# A nanobody against a MoaD/ThiS family protein

The starting design is a 113-residue nanobody (VHH) set against a MoaD/ThiS family protein from a Candidatus Bathyarchaeota archaeon. Every structure and every effect on binding described here is predicted by computation, not measured.

Target sequence: MELSSGSLSGDPMPIRVRVLLLGTFREASGRGEVELRLSTPKATVADVVGELVRAMGERLRRELIDPLSGTPLPTALILLNGVEINNLEGLETEILDGDTLTLLPVVHGG

Starting design: DVQLQASGGGSVQAGGSLRLSCVASQNISSFKFMGWYRQVPGSQRERVALIPPDGPAIAGSVEGRFTISRDNAKNSIYLQMNNLKPEDSAVYYCRANSSYNYWGQGTQVTVSS

Numbering is sequential along each chain, with no antibody scheme, and residues are the binder's unless marked as the target's. In CDR1, Lys32 lies against target Asn87, while Phe33 covers target Val83, Asn87 and Leu88. In CDR2, Leu50 meets target Val83 and Leu88, and Pro52 rests on target Gly82. Framework Arg47 hydrogen-bonds to the backbone of target Glu94, touches target Leu96 and forms a salt bridge with target Asp99. Each mutant is compared with the parent sequence, the best design up to that point.

Mutant 1 is Lys32Tyr + Ile58Thr. Lys32 contacts target Asn87, and Ile58, in CDR2, grazes target Asn81. Predicted binding is sharply reduced, and the mutant has no reliable placement on the target. Losing the flexible, charged lysine or shrinking residue 58 could each be responsible.

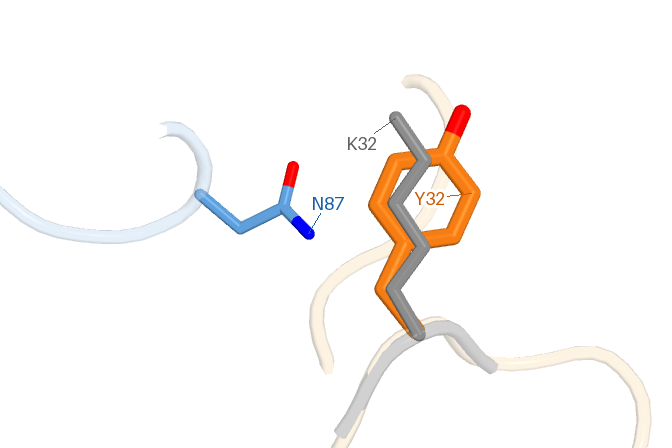
Lys32Tyr overlaid on the parent's pose near target Asn87, with the old side chain gray, the new one orange and target residues blue. Throughout, dashed lines are the polar contacts of just the one model drawn; a bond that most other predictions lack is treated as absent in the text.

Mutant 2 is Phe33Tyr + Asn97Leu. Phe33 covers target Val83, Asn87 and Leu88, while Asn97, in CDR3, only brushes target Asn87. The pair is expected to hurt badly, leaving the binding mode uncertain. One mutation adds a hydroxyl and the other removes a polar amide, and their effects cannot be separated.

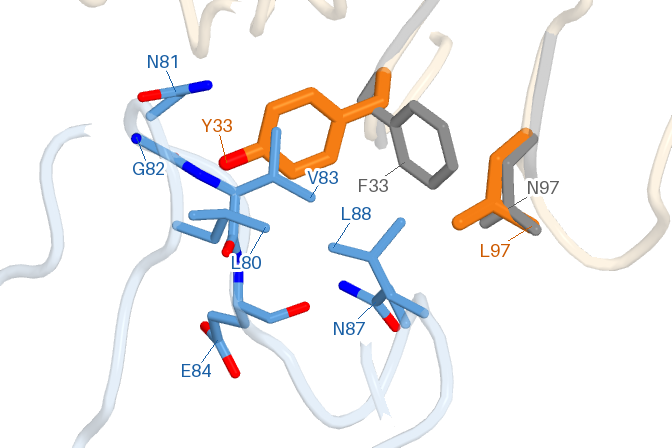
Phe33Tyr + Asn97Leu overlaid on the parent's pose, with target residues including Val83, Asn87 and Leu88.

Mutant 3 is Leu50Trp + Pro52Lys. Leu50 touches target Val83 and Leu88, and Pro52 touches target Gly82. It underperforms by a wide margin in silico, without a dependable pose. A bulky ring or a new charge may fit poorly on this largely nonpolar patch.

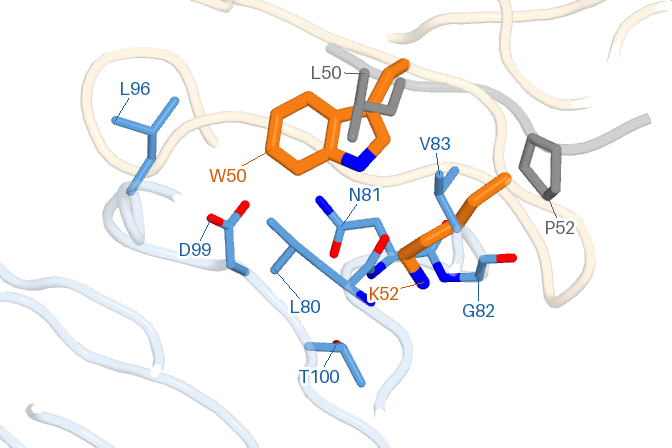
Leu50Trp + Pro52Lys overlaid on the parent's pose, with target residues including Gly82, Val83 and Leu96.

Mutant 4 is Lys32Arg + Pro52Gly, at the contacts with target Asn87 and Gly82 respectively. Predicted binding is greatly reduced, and no clear docking emerges. Arginine keeps the charge but changes its shape, while glycine removes a side chain and may loosen CDR2. Either could account for the loss.

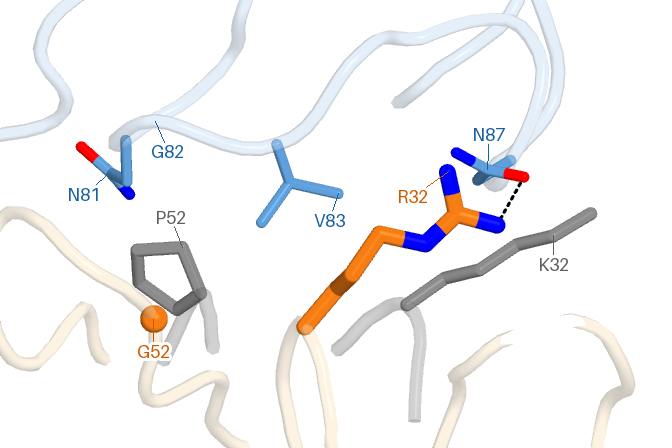
Lys32Arg + Pro52Gly with target Asn81, Gly82, Val83 and Asn87.

Mutant 5 is Phe33Gln, replacing the ring that lies over target Val83, Asn87 and Leu88. This mutation alone is expected to hurt severely, and the complex becomes ill-defined. A flexible amide is probably a poor substitute for a flat aromatic face against valine and leucine.

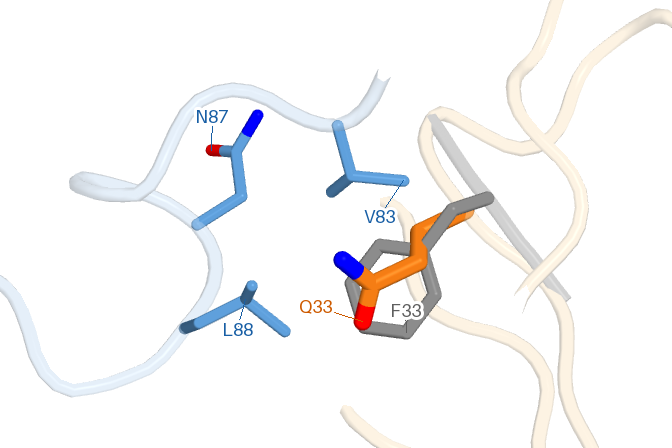
Phe33Gln overlaid on the parent's pose beside target Val83, Asn87 and Leu88.

Mutant 6 is Pro52Leu + Ile58Trp. Pro52 sits on target Gly82, and Ile58 makes only glancing contact with target Asn81. Predicted binding is improved, and this becomes the parent sequence. The pose shifts: Leu52 meets target Asn87, and Trp58 lies against target Asn81 and hydrogen-bonds to its backbone. Lys32 gains contact with target Leu88, including a backbone hydrogen bond. Phe33 leaves target Val83 and Asn87 and reaches target Glu89, while Leu50 loses target Val83. The larger side chains may fill the interface better, though neither can be credited alone.

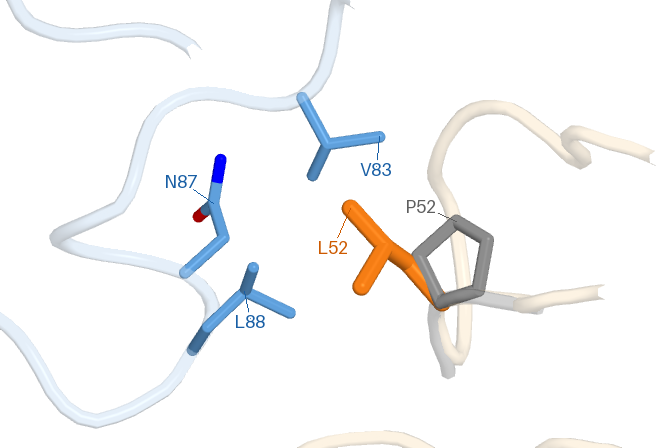
Pro52Leu with the old binder overlaid on the new pose, near target Val83, Asn87 and Leu88.

Mutant 7 is Leu52Gly + Trp58Ile. Leu52 contacts target Asn87, and Trp58 holds target Asn81 through packing and a backbone hydrogen bond. The mutant falls far behind in silico and cannot be placed with confidence. Both positions lose bulk, and isoleucine has no side-chain hydrogen-bond donor, so CDR2 probably loses much of its hold.

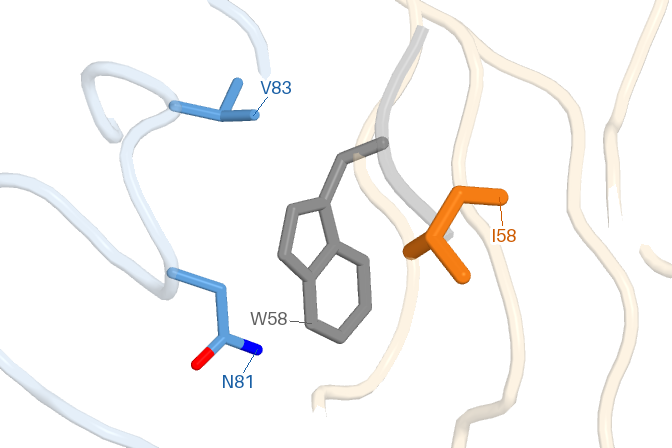
Trp58Ile overlaid on the parent's pose beside target Asn81 and Val83.

Mutant 8 is Lys32Leu + Asn97His. In this parent, Lys32 touches target Asn87 and Leu88 and hydrogen-bonds to the backbone of target Asn86 and Leu88. Asn97 touches and hydrogen-bonds to target Glu89. Predicted binding drops steeply, with no settled pose. Leucine cannot donate to the carbonyls of this short target helix, and histidine may not reproduce the asparagine's geometry.

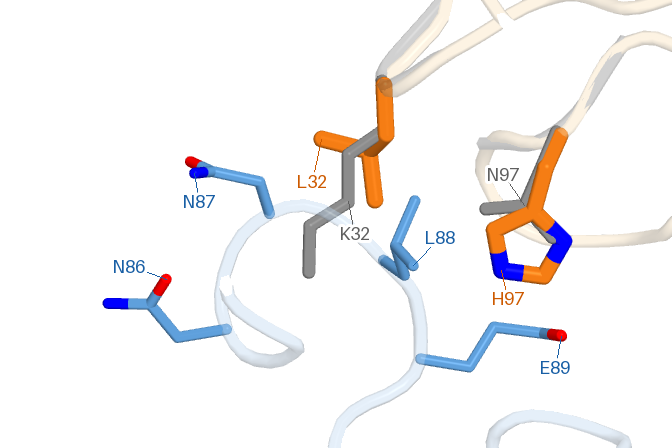
Lys32Leu + Asn97His overlaid on the parent's pose beside target Asn86, Asn87, Leu88 and Glu89.

Mutant 9 is Leu52Arg + Arg95Leu. Leu52 rests against target Asn87, and Arg95, in CDR3, forms a salt bridge with target Glu89. The exchange is expected to hurt greatly, and the binder's position becomes unreliable. Net charge is preserved, which suggests that its location matters: the glutamate loses a partner while a nonpolar position gains a charge.

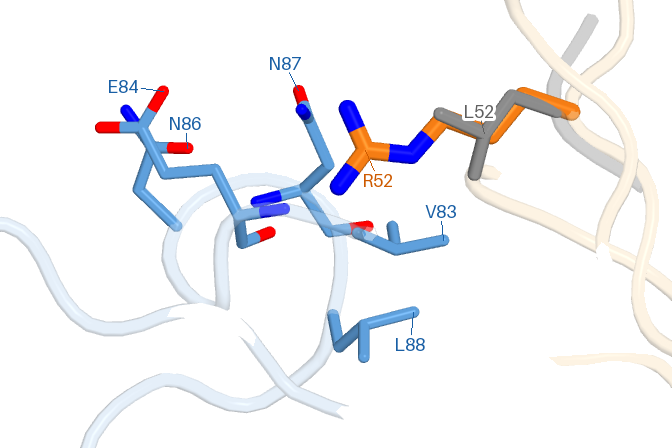
Leu52Arg overlaid on the parent's pose, with target residues including Val83, Glu84 and Asn87.

Mutant 10 is Phe33Asp + Arg95Val. Phe33 lies over target Leu88 and Glu89, and Arg95 pairs with that same glutamate. Predicted binding is much reduced, with no trustworthy complex. Besides losing the ring, the mutant removes a positive charge and adds a negative one near an acidic residue, so repulsion is plausible.

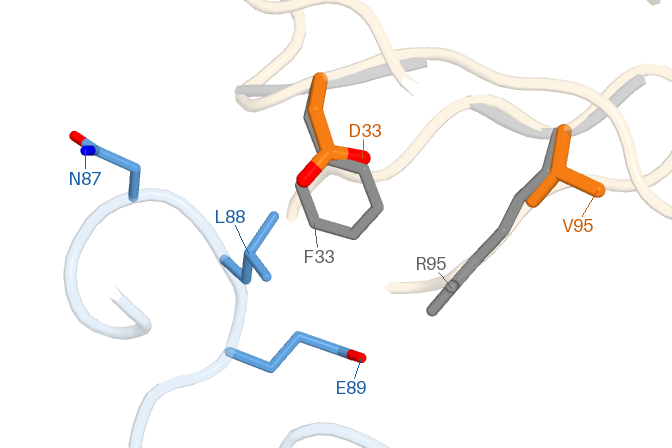
Phe33Asp + Arg95Val overlaid on the parent's pose beside target Asn87, Leu88 and Glu89.

Mutant 11 is Asp54Asn + Trp58Ile. Asp54, in CDR2, has no consistent target contact, whereas Trp58 touches and hydrogen-bonds to target Asn81. It strongly underperforms in silico, and its docking is unresolved. Loss of the tryptophan is the likelier cause, although Asp54 could matter indirectly through the shape of the loop.

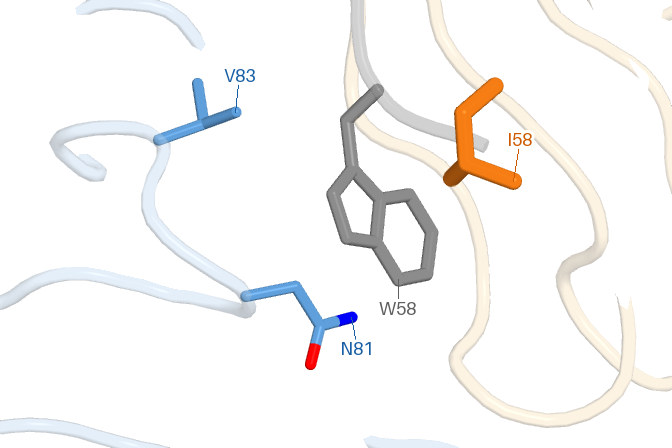
Trp58Ile overlaid on the parent's pose near target Asn81 and Val83.

Mutant 12 is Ser29Tyr + Phe33Tyr. Ser29, in CDR1, makes no lasting contact with the target, and Phe33 covers target Leu88 and Glu89. It outperforms the parent sequence in silico and replaces it. Tyr33 keeps both contacts and adds a hydrogen bond to target Glu89, while Tyr29 finds no steady partner. The new bond is the likely benefit. Phe33Tyr also appeared in mutant 2, but that was before the pose shifted and alongside Asn97Leu.

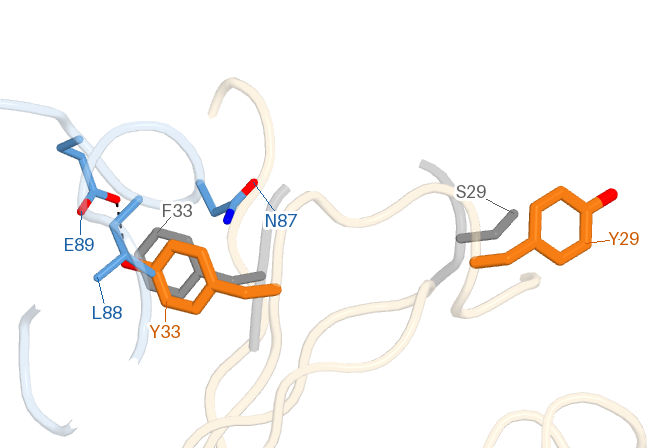
Ser29Tyr + Phe33Tyr with target Asn87, Leu88 and Glu89.

Mutant 13 is Tyr33Phe, removing the hydroxyl from the ring that touches target Leu88 and Glu89 and hydrogen-bonds to the latter. Predicted binding is reduced. Phe33 keeps the packing but loses the bond, and although Lys32 regains a hydrogen bond to the backbone of target Asn86, this does not compensate. With Tyr29 held constant, the comparison shows that the hydroxyl itself contributes to the prediction.

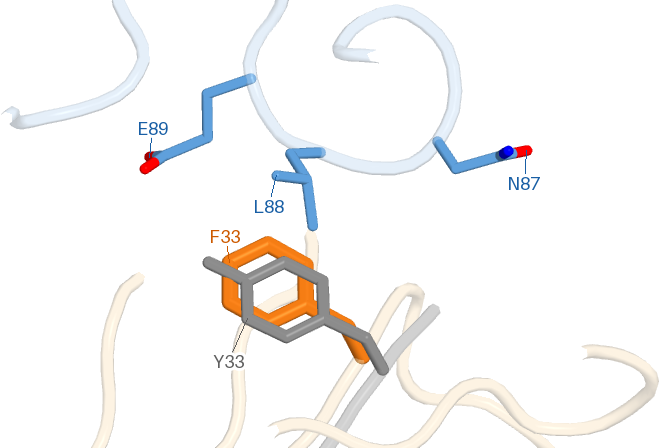
Tyr33Phe beside target Asn87, Leu88 and Glu89.

Mutant 14 is Lys32Arg. The lysine lies along target Asn87 and Leu88 and hydrogen-bonds to the backbone of the latter. Conservative as it is, the mutation is expected to hurt badly, and no credible pose remains. Positive charge is evidently not enough. The compact ammonium group may suit the target's backbone carbonyls in a way the broad guanidinium cannot.

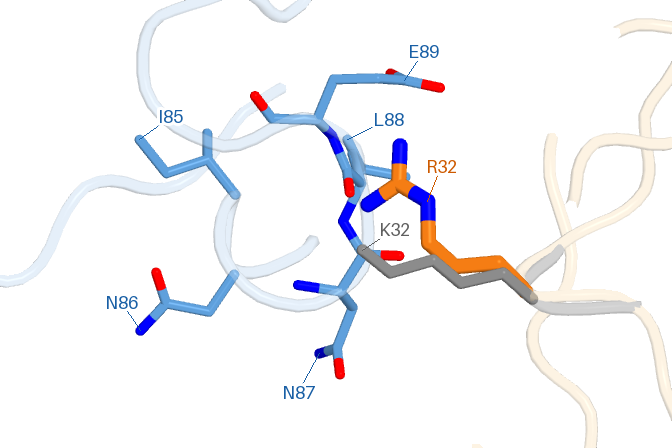
Lys32Arg overlaid on the parent's pose beside target Ile85 through Glu89.

Mutant 15 is Leu52Ala + Arg95Ala. Leu52 now touches target Val83 as well as Asn87, and Arg95 makes its salt bridge with target Glu89. Predicted binding is heavily reduced, and the arrangement of the chains is uncertain. The truncations remove nonpolar packing and a charge pair together, so the share of each is unknown.

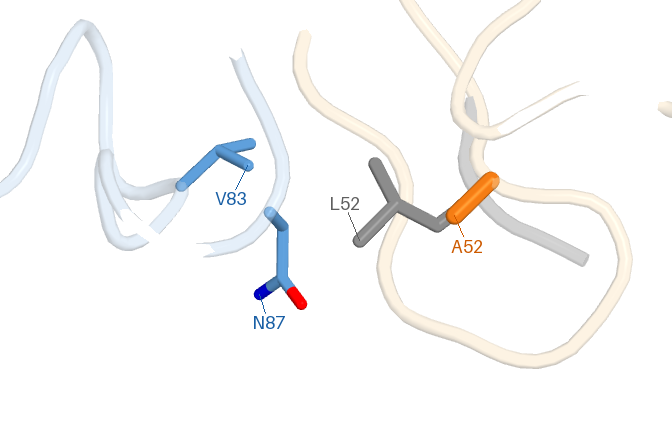
Leu52Ala overlaid on the parent's pose beside target Val83 and Asn87.

Mutant 16 is Tyr33His + Trp58Ile. Tyr33 covers target Leu88 and Glu89 and hydrogen-bonds to the glutamate, while Trp58 rests on target Asn81. The mutant does far worse in silico, with no firm placement. Histidine may be too short to replace tyrosine, but Trp58Ile, which also appears in mutants 7 and 11, could be sufficient by itself.

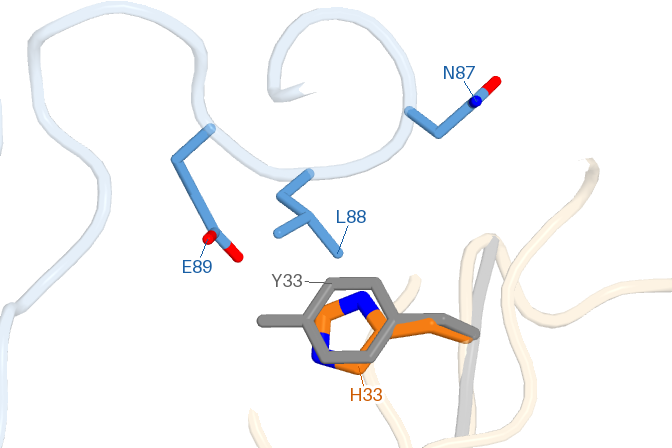
Tyr33His overlaid on the parent's pose beside target Asn87, Leu88 and Glu89.

Mutant 17 is Pro56Ala, at a CDR2 position with no persistent target contact. The mutation is expected to help, and it is kept. Ala56 has no stable contact either, so the contacts do not explain the gain. Releasing the proline's backbone constraint might let the loop settle more easily.

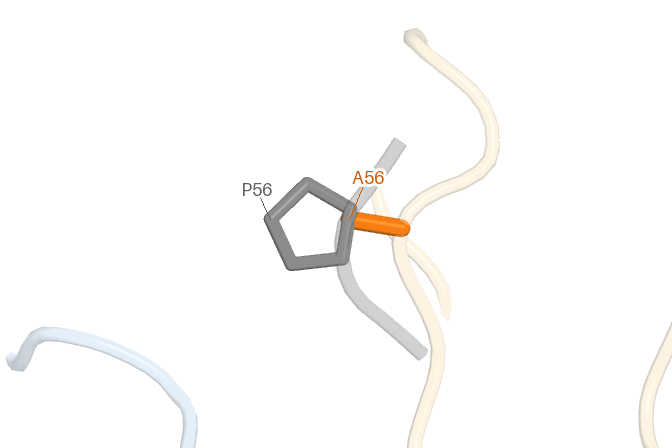
Pro56Ala, with no target residue close enough to be drawn.

The best design overall is mutant 17, which carries Ser29Tyr + Phe33Tyr + Pro52Leu + Pro56Ala + Ile58Trp. Its predicted binding is greatly improved over the start, although the modelled interface is only moderately confident.

Final design: DVQLQASGGGSVQAGGSLRLSCVASQNIYSFKYMGWYRQVPGSQRERVALILPDGAAWAGSVEGRFTISRDNAKNSIYLQMNNLKPEDSAVYYCRANSSYNYWGQGTQVTVSS

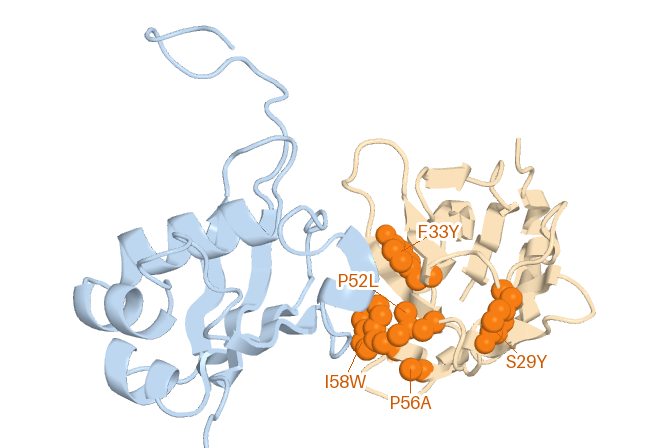
The whole final complex, with the target pale blue, the binder pale orange and side chains that differ from the start as orange spheres.

The predictions favor a binder that grips the target's short helix from Asn86 to Glu89. Lysine at 32 bonds to the backbone of target Asn86 and Leu88, and tyrosine at 33 covers target Leu88 while bonding to target Glu89. Arg95 and Asn97 complete the polar partners of that glutamate. In CDR2, the favored set is Leu50 on target Leu88, Leu52 on target Val83 and Asn87, and a large aromatic, Trp58, on target Asn81, with alanine preferred over proline at 56. The evidence for 50, 52, 58, 95 and 97 comes only from paired mutations.

The framework also contributes in the model, though it is untested by mutation. Arg47 retains its contacts with target Glu94, Leu96 and Asp99, and Tyr37 touches target Leu96. Gln44 bonds to the backbone of target Met13 and Pro14 and lies against target Met13 and Asp97.

The predictions argue against replacing Lys32, even with arginine, and against losing the ring or hydroxyl at 33. They also disfavor, less directly, tiny or positively charged residues at 52, a smaller residue at 58, and any change that deprives target Glu89 of its partners or puts a negative charge beside it.